User: Which surface does this 65-residue minibinder cover on its target, a bacterial MogA/MoaB family molybdenum cofactor biosynthesis protein?

Target: MISISIITISDRCSRKEAEDQSGKYLIEALKKSGFNLGKYIIIPDEEEIIIKNLKEITDNKLSNVIITTGGTGISPRDVTPEATKKVIEKELYGISEYIRAESAKKNKKALLSRMVSGVRGECLIINFPGSLNAVKECFDLISDIIPHAIDMIAGKGH

Starting binder: QVTFGNFTEEEQDLLAAYWKAYEEKLKAAGMDRLTPEEKAELRRAAFAEFSPEERAVLRRLLGGR

Predicted starting complex, target first:
């Protein structure tokens, strides 16, 4: 079965100064969609910490997919895209472009999101924005392509 | 099925205390433009403020050293 790890990237959530509503939503949403939860962690907006956790999950094969939430905007502490680019071996810009384009139809602030998606080893990594509403929309937009993407990464499409 | 309980509430509190200690060191350094190495040194300094028992738990929670 396909397993999905969730990394919430939030300074405030990492210090327990806010509840991780987006991460909790994703746990329930992936279960309802027939996926298994891999690792679930909350970390601060620190590039080196994001890189370390992405590599730990991918290199130890803890899950088939990593969804990150948070750190994709344009503020000084937003570094998730930069961390993700340093980890992925193949960038899969179509997923992120689709999410931004569809989200922008309803909320033009989606244009300010710097989400990245790509592949490291056999693991698909997808950035989501941090807000609960954005996470709900992003998951609905792309969750149905995940099984096919994993098949392609594994070479079953040949 | 896994819940947020990859970590117990006590483990979450310990992680939160660690990240708070690190934030305090970042603020004391007065720089948003610290190098990756300088930030890593501040994280090591924050880690050193915890007891040996707490550090053993933090190593596990922070993703296997």
């Amino acid at each position: 079965m396909i397993s999905i790890s969730i990394i919430t990237i939030s300074d405030r959530c990492s210090r327990k100064e806010a509840e991780d509503q987006s991460g909790k939503y994703l746990i329930e949403a992936l279960k309802k969609s027939g996926f298994n939860l891999g690792k679930y962690i909350i970390i601060p907006d620190e590039e080196e910490i994001i890189i370390k956790n992405l590599k730990e999950i991918t290199d130890n094969k803890l899950s088939n997919v990593i969804i990150t939430t948070g750190g994709t905007g344009i503020s000084p502490r937003d570094v998730t895209p930069e961390a993700t680019k340093k980890v992925i071996e193949k960038e899969l810009y179509g997923i992120s472009e689709y999410i931004r384009a569809e989200s922008a139809k309803k909320n033009k602030k989606a244009l300010l999101s710097r989400m990245v998606s790509g592949v490291r080893g056999e693991c698909l990594i997808i950035n989501f924005p941090g807000s609960l509403n954005a996470v709900k929309e992003c998951f609905d937009l792309i969750s149905d392509i995940i099984p096919h993407a994993i098949d392609m990464i594994a070479g079953k499409g040949h | 099925q896994v819940t947020f309980g990859n970590f117990t509430e006590e483990e979450q509190d310990l992680l939160a205390a660690y990240w708070k200690a690190y934030e305090e060191k970042l603020k004391a350094a007065g720089m948003d433009r610290l190098t990756p190495e300088e930030k890593a040194e501040l994280r090591r300094a924050a880690f050193a403020e915890f007891s040996p028992e707490e550090r053993a738990v933090l190593r596990r929670l922070l993703g296997g050293r």

Advisor: It covers a strand, a basic patch and the start of a helix. The binder's opening loop lies along target Tyr40 to Ile42, its first helix runs past Arg15, Lys16, Pro44 and Glu46, and its other helices reach Ile49 and Lys52. All structures and outcomes here are computed predictions, not measurements.

User: With that as the working design, would F4L/F7Y/E9Y/R43Y be a gain or a loss for binding?

Advisor: Neither, by prediction, so nothing is kept. Binder Leu4 stays against target Tyr40 but trades Ile42 for Lys24. Tyrosines at 7 and 43 preserve the packing on target Ile41 and Ile49, suggesting some latitude there, while position 9 remains peripheral.

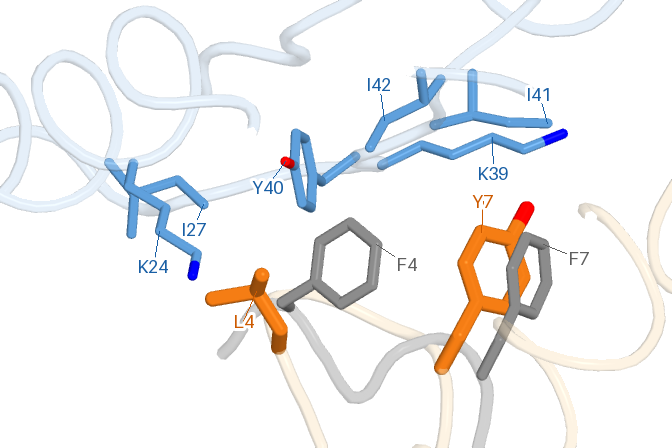
F4L/F7Y near target Tyr40, Ile41 and Ile42, with old side chains gray, new ones orange and target residues blue. These views use one predicted model apiece and draw its polar contacts as dashes; the text counts only contacts that most of the models share.

User: Is T3E/D13E/A16N/K20G a favourable change?

Advisor: No, it is predicted to be highly unfavourable, with no reliable placement on the target. Binder Ala16 and Lys20 normally rest against target Arg15. Asparagine may crowd that spot, while glycine removes a side chain and can destabilize the helix.

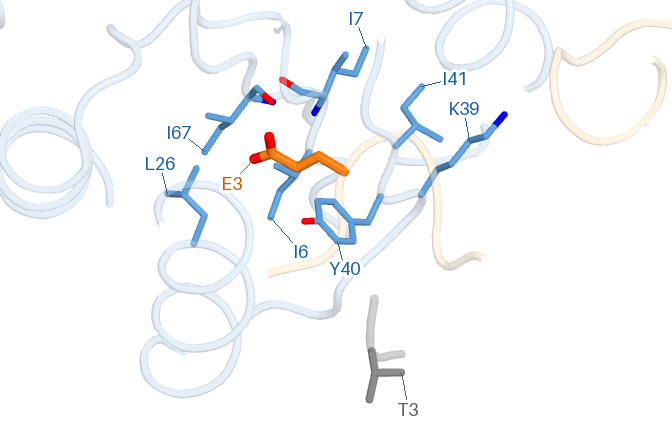
T3E, overlaid on the earlier pose, near target Lys39 and Tyr40.

User: Does D13Y/Y22L/L26A give the target a stronger partner?

Advisor: No, a far weaker one is predicted, and its position is uncertain. Tyrosine cannot replace binder Asp13's salt bridge to target Lys16, nor can leucine supply Tyr22's hydrogen bond to target Glu46. Either loss could matter.

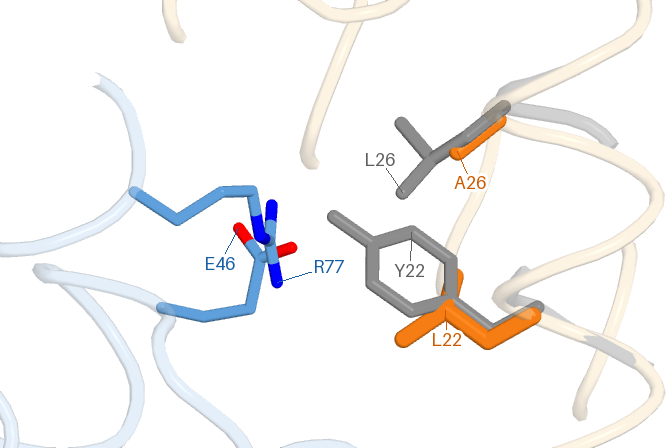
Y22L/L26A, overlaid on the earlier pose, near target Glu46 and Arg77.

User: Is the E9D/E23P/P36T/R65F variant a tighter or a looser binder?

Advisor: Much looser in the prediction, which finds no convincing complex. E23P is a plausible culprit: it removes a salt bridge to target Arg15 and puts proline, which lacks a backbone amide hydrogen, inside the first helix.

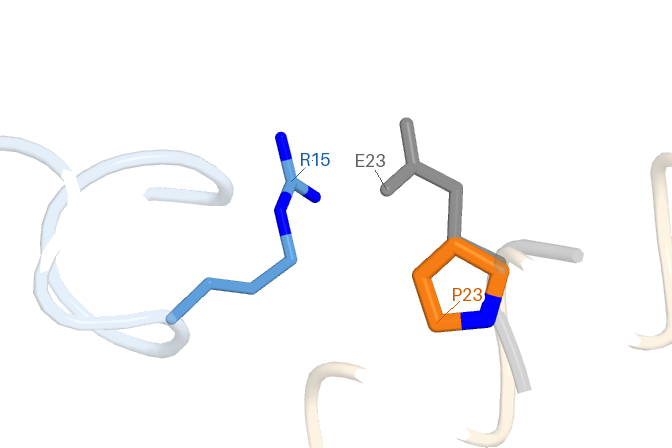
E23P beside target Arg15.

User: Would T3S/F4Y/K20R be a gain or a loss?

Advisor: A predicted gain, and this becomes the working design. Binder Arg20 packs on target Arg15 as lysine does, but its guanidinium also allows a hydrogen bond to that residue's backbone, which may explain the improvement. Meanwhile binder Tyr4 leaves target Tyr40 and Ile42 for Lys24, and Ser3 makes no lasting contact.

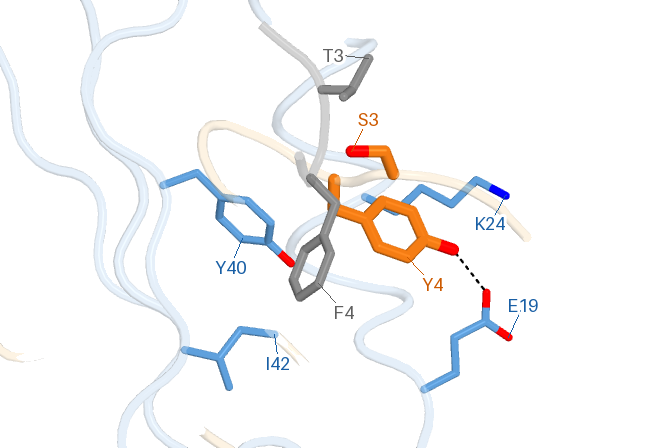
F4Y/T3S near target Lys24, Tyr40 and Ile42.

User: Would Y4F/Y22R/E23Y/G63A be favourable?

Advisor: No, strongly unfavourable by prediction, with no dependable docking. Phe4 merely restores the starting residue, so suspicion falls more on binder positions 22 and 23, which give up the tyrosine bonded to target Glu46 and the acid paired with target Arg15.

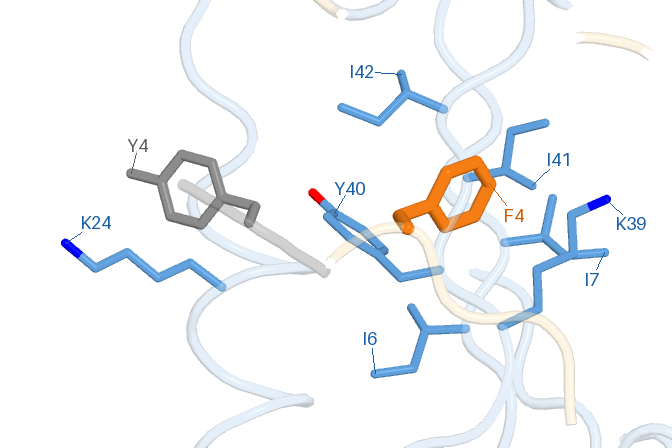
Y4F, overlaid on the earlier pose, near target Lys24, Tyr40 and Ile42.

User: Does Y4H/F7Y/R20L/R65E make a stronger partner?

Advisor: No, a weaker one is expected. Binder Leu20 still leans on target Arg15, but its hydrocarbon side chain cannot donate a hydrogen bond. Binder positions 4, 7 and 65 also lose their packing on target Lys24, Ile41 and Lys52, respectively.

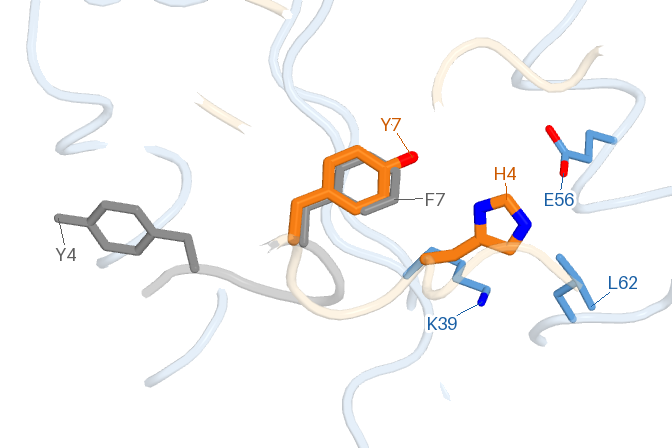
Y4H/F7Y near target Lys39, Glu56 and Leu62, with the old binder overlaid on the new pose.

User: Is F7Y/Q12N/R20L tighter or looser than the working design?

Advisor: Looser, as modelled. Again binder position 20 loses its hydrogen bond to target Arg15 and Tyr7 leaves target Ile41, while position 12 still only grazes target Lys16. Since F7Y is tolerated in the first round, R20L seems the likelier cause.

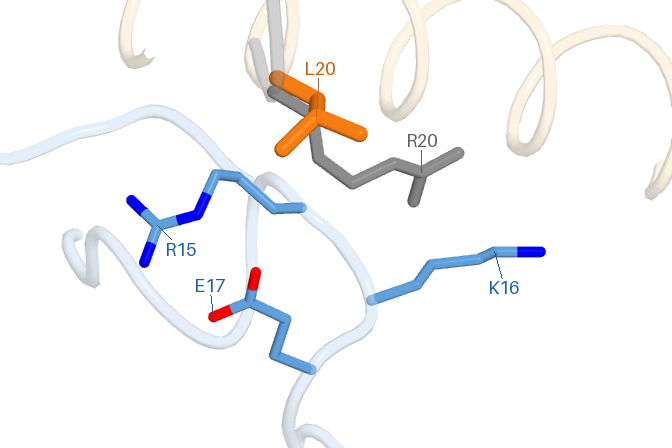
R20L beside target Arg15, Lys16 and Glu17.

User: Is L15F/A16G/R20H/L62M a gain or a loss?

Advisor: A large predicted loss, leaving the binding mode unresolved. Glycine removes the binder's Ala16 methyl group from against target Arg15 and Lys16, and the shorter His20 may not reach the backbone that arginine does.

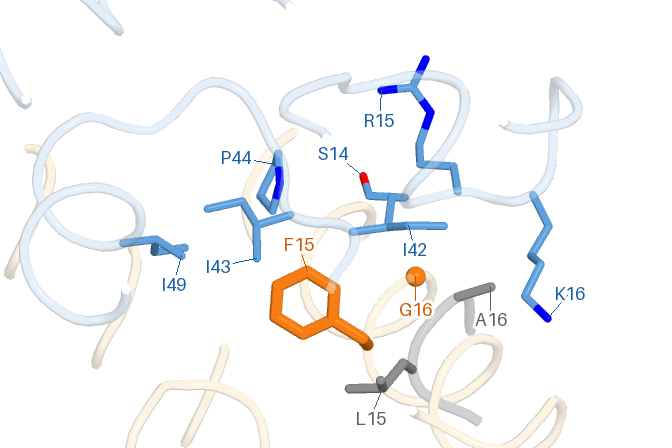
A16G/L15F near target Ser14, Arg15 and Lys16.

User: Does W19Y/E23G/R43W count as favourable?

Advisor: No, the prediction is very unfavourable and offers no trustworthy arrangement. Binder Trp19 spans target Ser14, Pro44 and Ile49, a patch that may be too broad for tyrosine. Gly23 also forfeits the salt bridge to target Arg15, so the blame cannot be assigned.

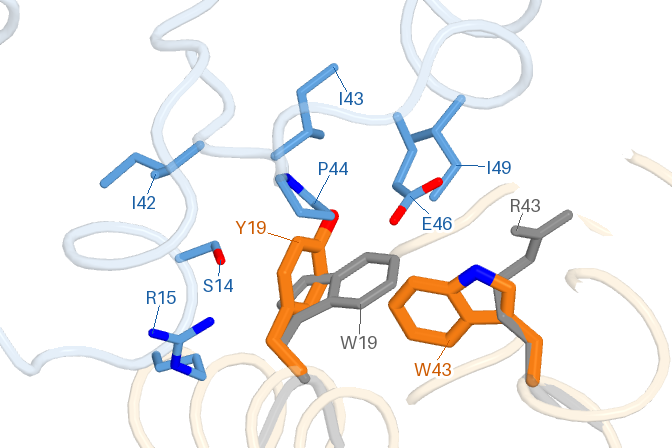
W19Y/R43W, overlaid on the earlier pose, near target Ser14, Pro44 and Ile49.

User: Would the target find a stronger partner in N6L/Q12L/L15I/R20K?

Advisor: No, a much weaker one is predicted, without a clear placement. Leucine cannot reproduce binder Asn6's hydrogen bonds to the backbone of target Gly38 and Tyr40, and Lys20 undoes an earlier mutation. The starting design docks with lysine, though, so that reversal alone seems insufficient.

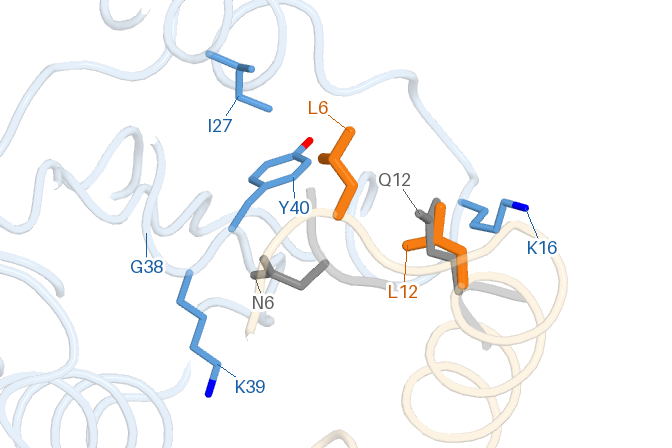
N6L/Q12L near target Lys16, Gly38 and Tyr40.

User: Does Y4L/F7W/E9Q/D13E bind more tightly or more loosely?

Advisor: Neither; predicted affinity is about equal, and the working design stands. The binder shifts, and Leu4 settles on target Tyr40 and Ile42. That may offset Trp7 leaving target Ile41, and binder positions 9 and 13 both losing salt bridges to target Lys16.

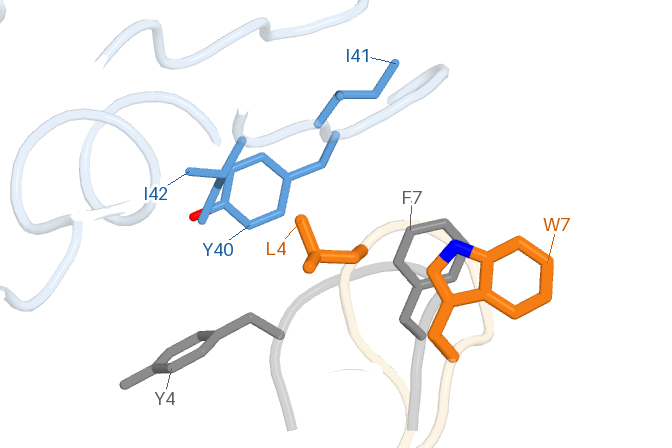
Y4L/F7W near target Tyr40, Ile41 and Ile42, with the old binder overlaid on the new pose.

User: Would V2A/N6D/L26M/A48E be a gain or a loss?

Advisor: A large predicted gain, making this the working design. The new side chains hardly touch the target, and Asp6 even gives up asparagine's contacts. But the binder shifts: its Ser3 hydrogen-bonds to the backbone of target Tyr40, while its Tyr4 pairs backbone to backbone with Tyr40 and packs on target Ile42. This closer fit along the strand probably helps, though no single mutation can be credited.

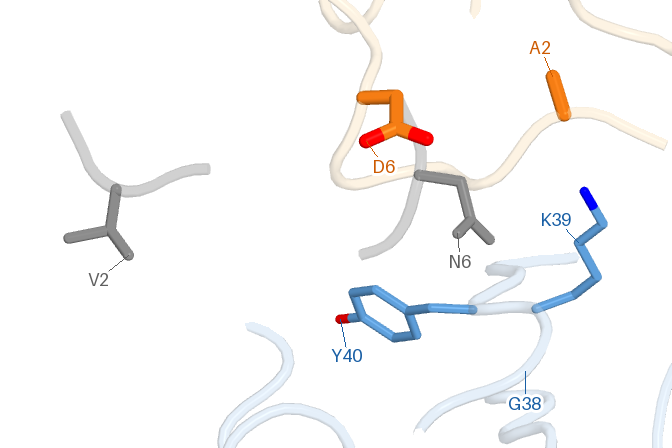
N6D/V2A near target Gly38, Lys39 and Tyr40.

User: Is L15F/E23P/K39E/R43K a favourable change?

Advisor: No, it is predicted to be very unfavourable, with docking left uncertain. Proline again interrupts the binder's first helix. K39E also turns the binder's salt bridge with target Glu46 into a likely repulsion between acids.

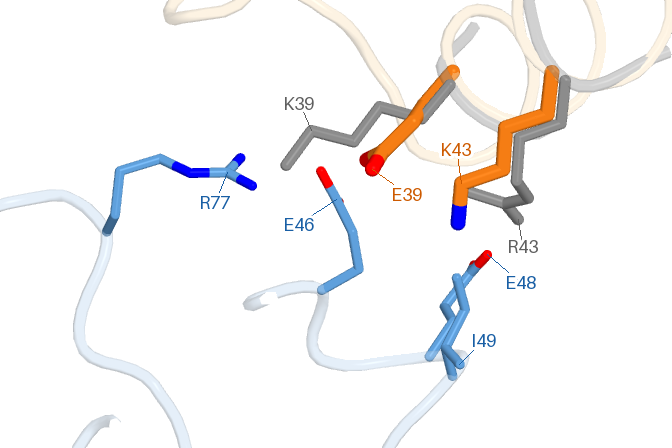
K39E/R43K, overlaid on the earlier pose, near target Glu46, Ile49 and Arg77.

User: Does S3A/G5M/Y22A/G63R yield a stronger partner?

Advisor: No, a far weaker one, as computed. Binder Ala3 loses the hydrogen bond to target Tyr40, Ala22 loses contact with target Glu46, and binder Leu62 no longer bonds to target Lys52. New packing of binder Met5 on target Tyr40 apparently cannot compensate.

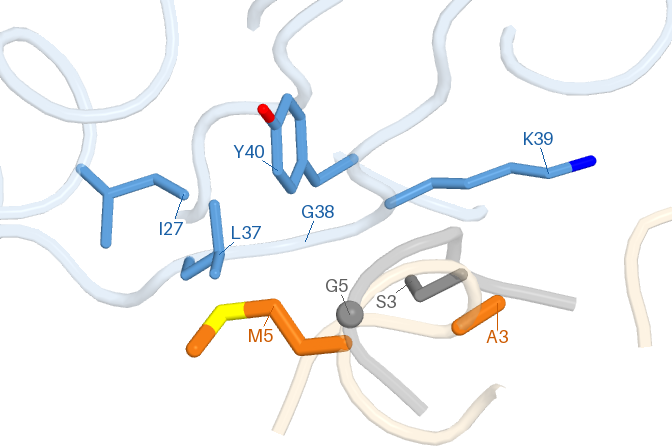
S3A/G5M near target Gly38, Lys39 and Tyr40.

User: Is Y4F/W19Y/D32T tighter or looser?

Advisor: Far looser, by prediction. Binder Phe4 keeps its packing but loses the backbone pairing with target Tyr40. The smaller Tyr19 covers target Ser14 and Pro44 but misses Ile49. Position 32 stays off the interface, so the aromatic swaps are the likelier causes.

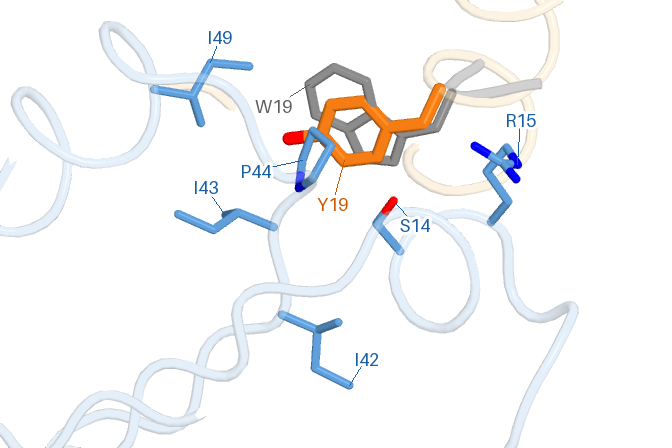
W19Y near target Ser14, Pro44 and Ile49.

User: Would Y22R/E23K/R43Q be a gain or a loss?

Advisor: A heavy predicted loss, with no credible complex. Binder Lys23 would put a positive charge beside target Arg15, where glutamate forms a salt bridge. Arg22 could in principle pair with target Glu46, but neither variant carrying it docks convincingly.

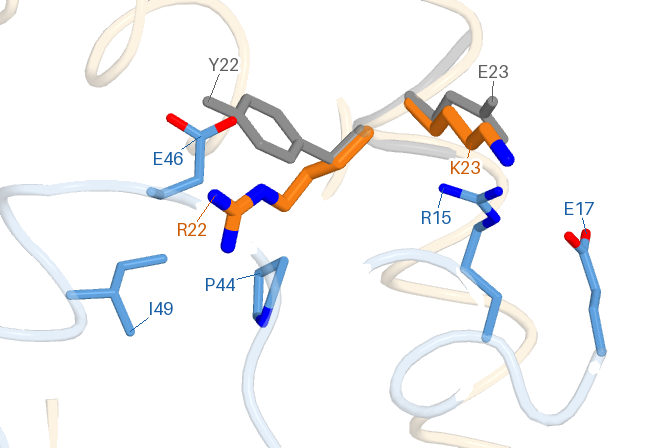
E23K/Y22R, overlaid on the earlier pose, near target Arg15 and Glu46.

User: Would Q12E/M31Q/P36K/L62T be favourable?

Advisor: No, strongly unfavourable in the prediction, despite new salt bridges from binder Glu12 to target Lys16 and binder Lys36 to target Glu47. Lys36 also approaches the like-charged target Lys86, and binder Thr62 loses the backbone hydrogen bond to target Lys52. These costs may contribute, though the contacts do not clearly explain so large a drop.

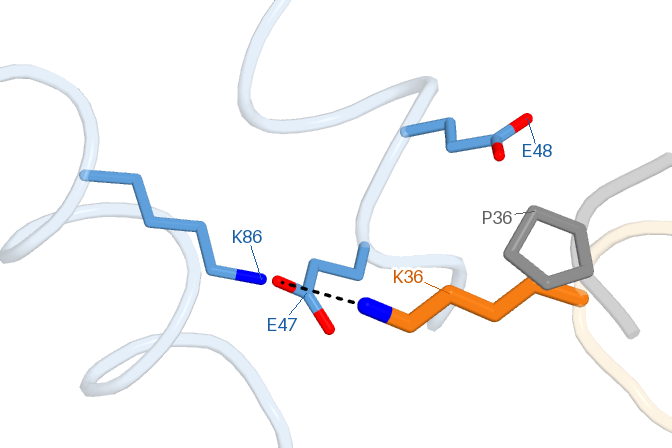
P36K near target Glu47, Glu48 and Lys86.

User: Which design comes out best, and what does this target want?

Advisor: The best carries T3S/F4Y/K20R and V2A/N6D/L26M/A48E. It is predicted to bind far better than the start, with a confidently modelled interface.

Final binder: QASYGDFTEEEQDLLAAYWRAYEEKMKAAGMDRLTPEEKAELRRAAFEEFSPEERAVLRRLLGGR

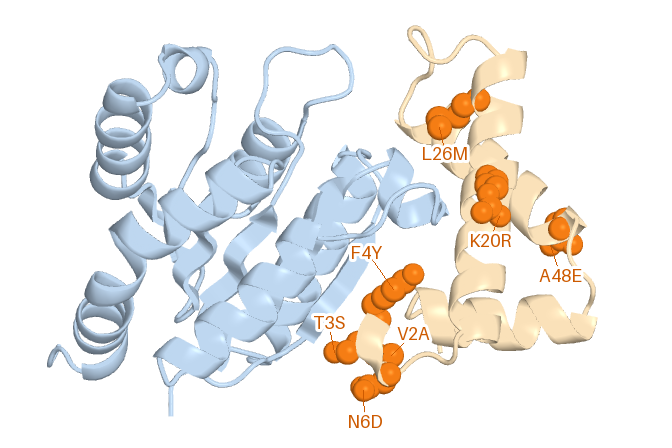
The final complex, with the target pale blue, the binder pale orange and side chains that differ from the start as orange spheres.

The predictions favor a loop that hydrogen-bonds along the target's strand, with binder Ser3 and Tyr4 at target Tyr40. Against target Arg15 and Lys16, they favor a small Ala16, a hydrogen-bond donor at Arg20, and acids at 13 and 23, though the salt bridge from 13 appears dispensable. Binder Trp19 supplies a broad ring reaching target Pro44 and Ile49, binder Tyr22 and Lys39 offer a hydroxyl and a positive charge to target Glu46, and binder Leu62's backbone holds target Lys52.

Because mutations come in groups, these preferences are inferences. The predictions argue against glycine or proline in the first helix, a smaller ring at 19, replacing Tyr22, reversing the charges at 23 or 39, and adding peripheral salt bridges at the expense of backbone hydrogen bonds.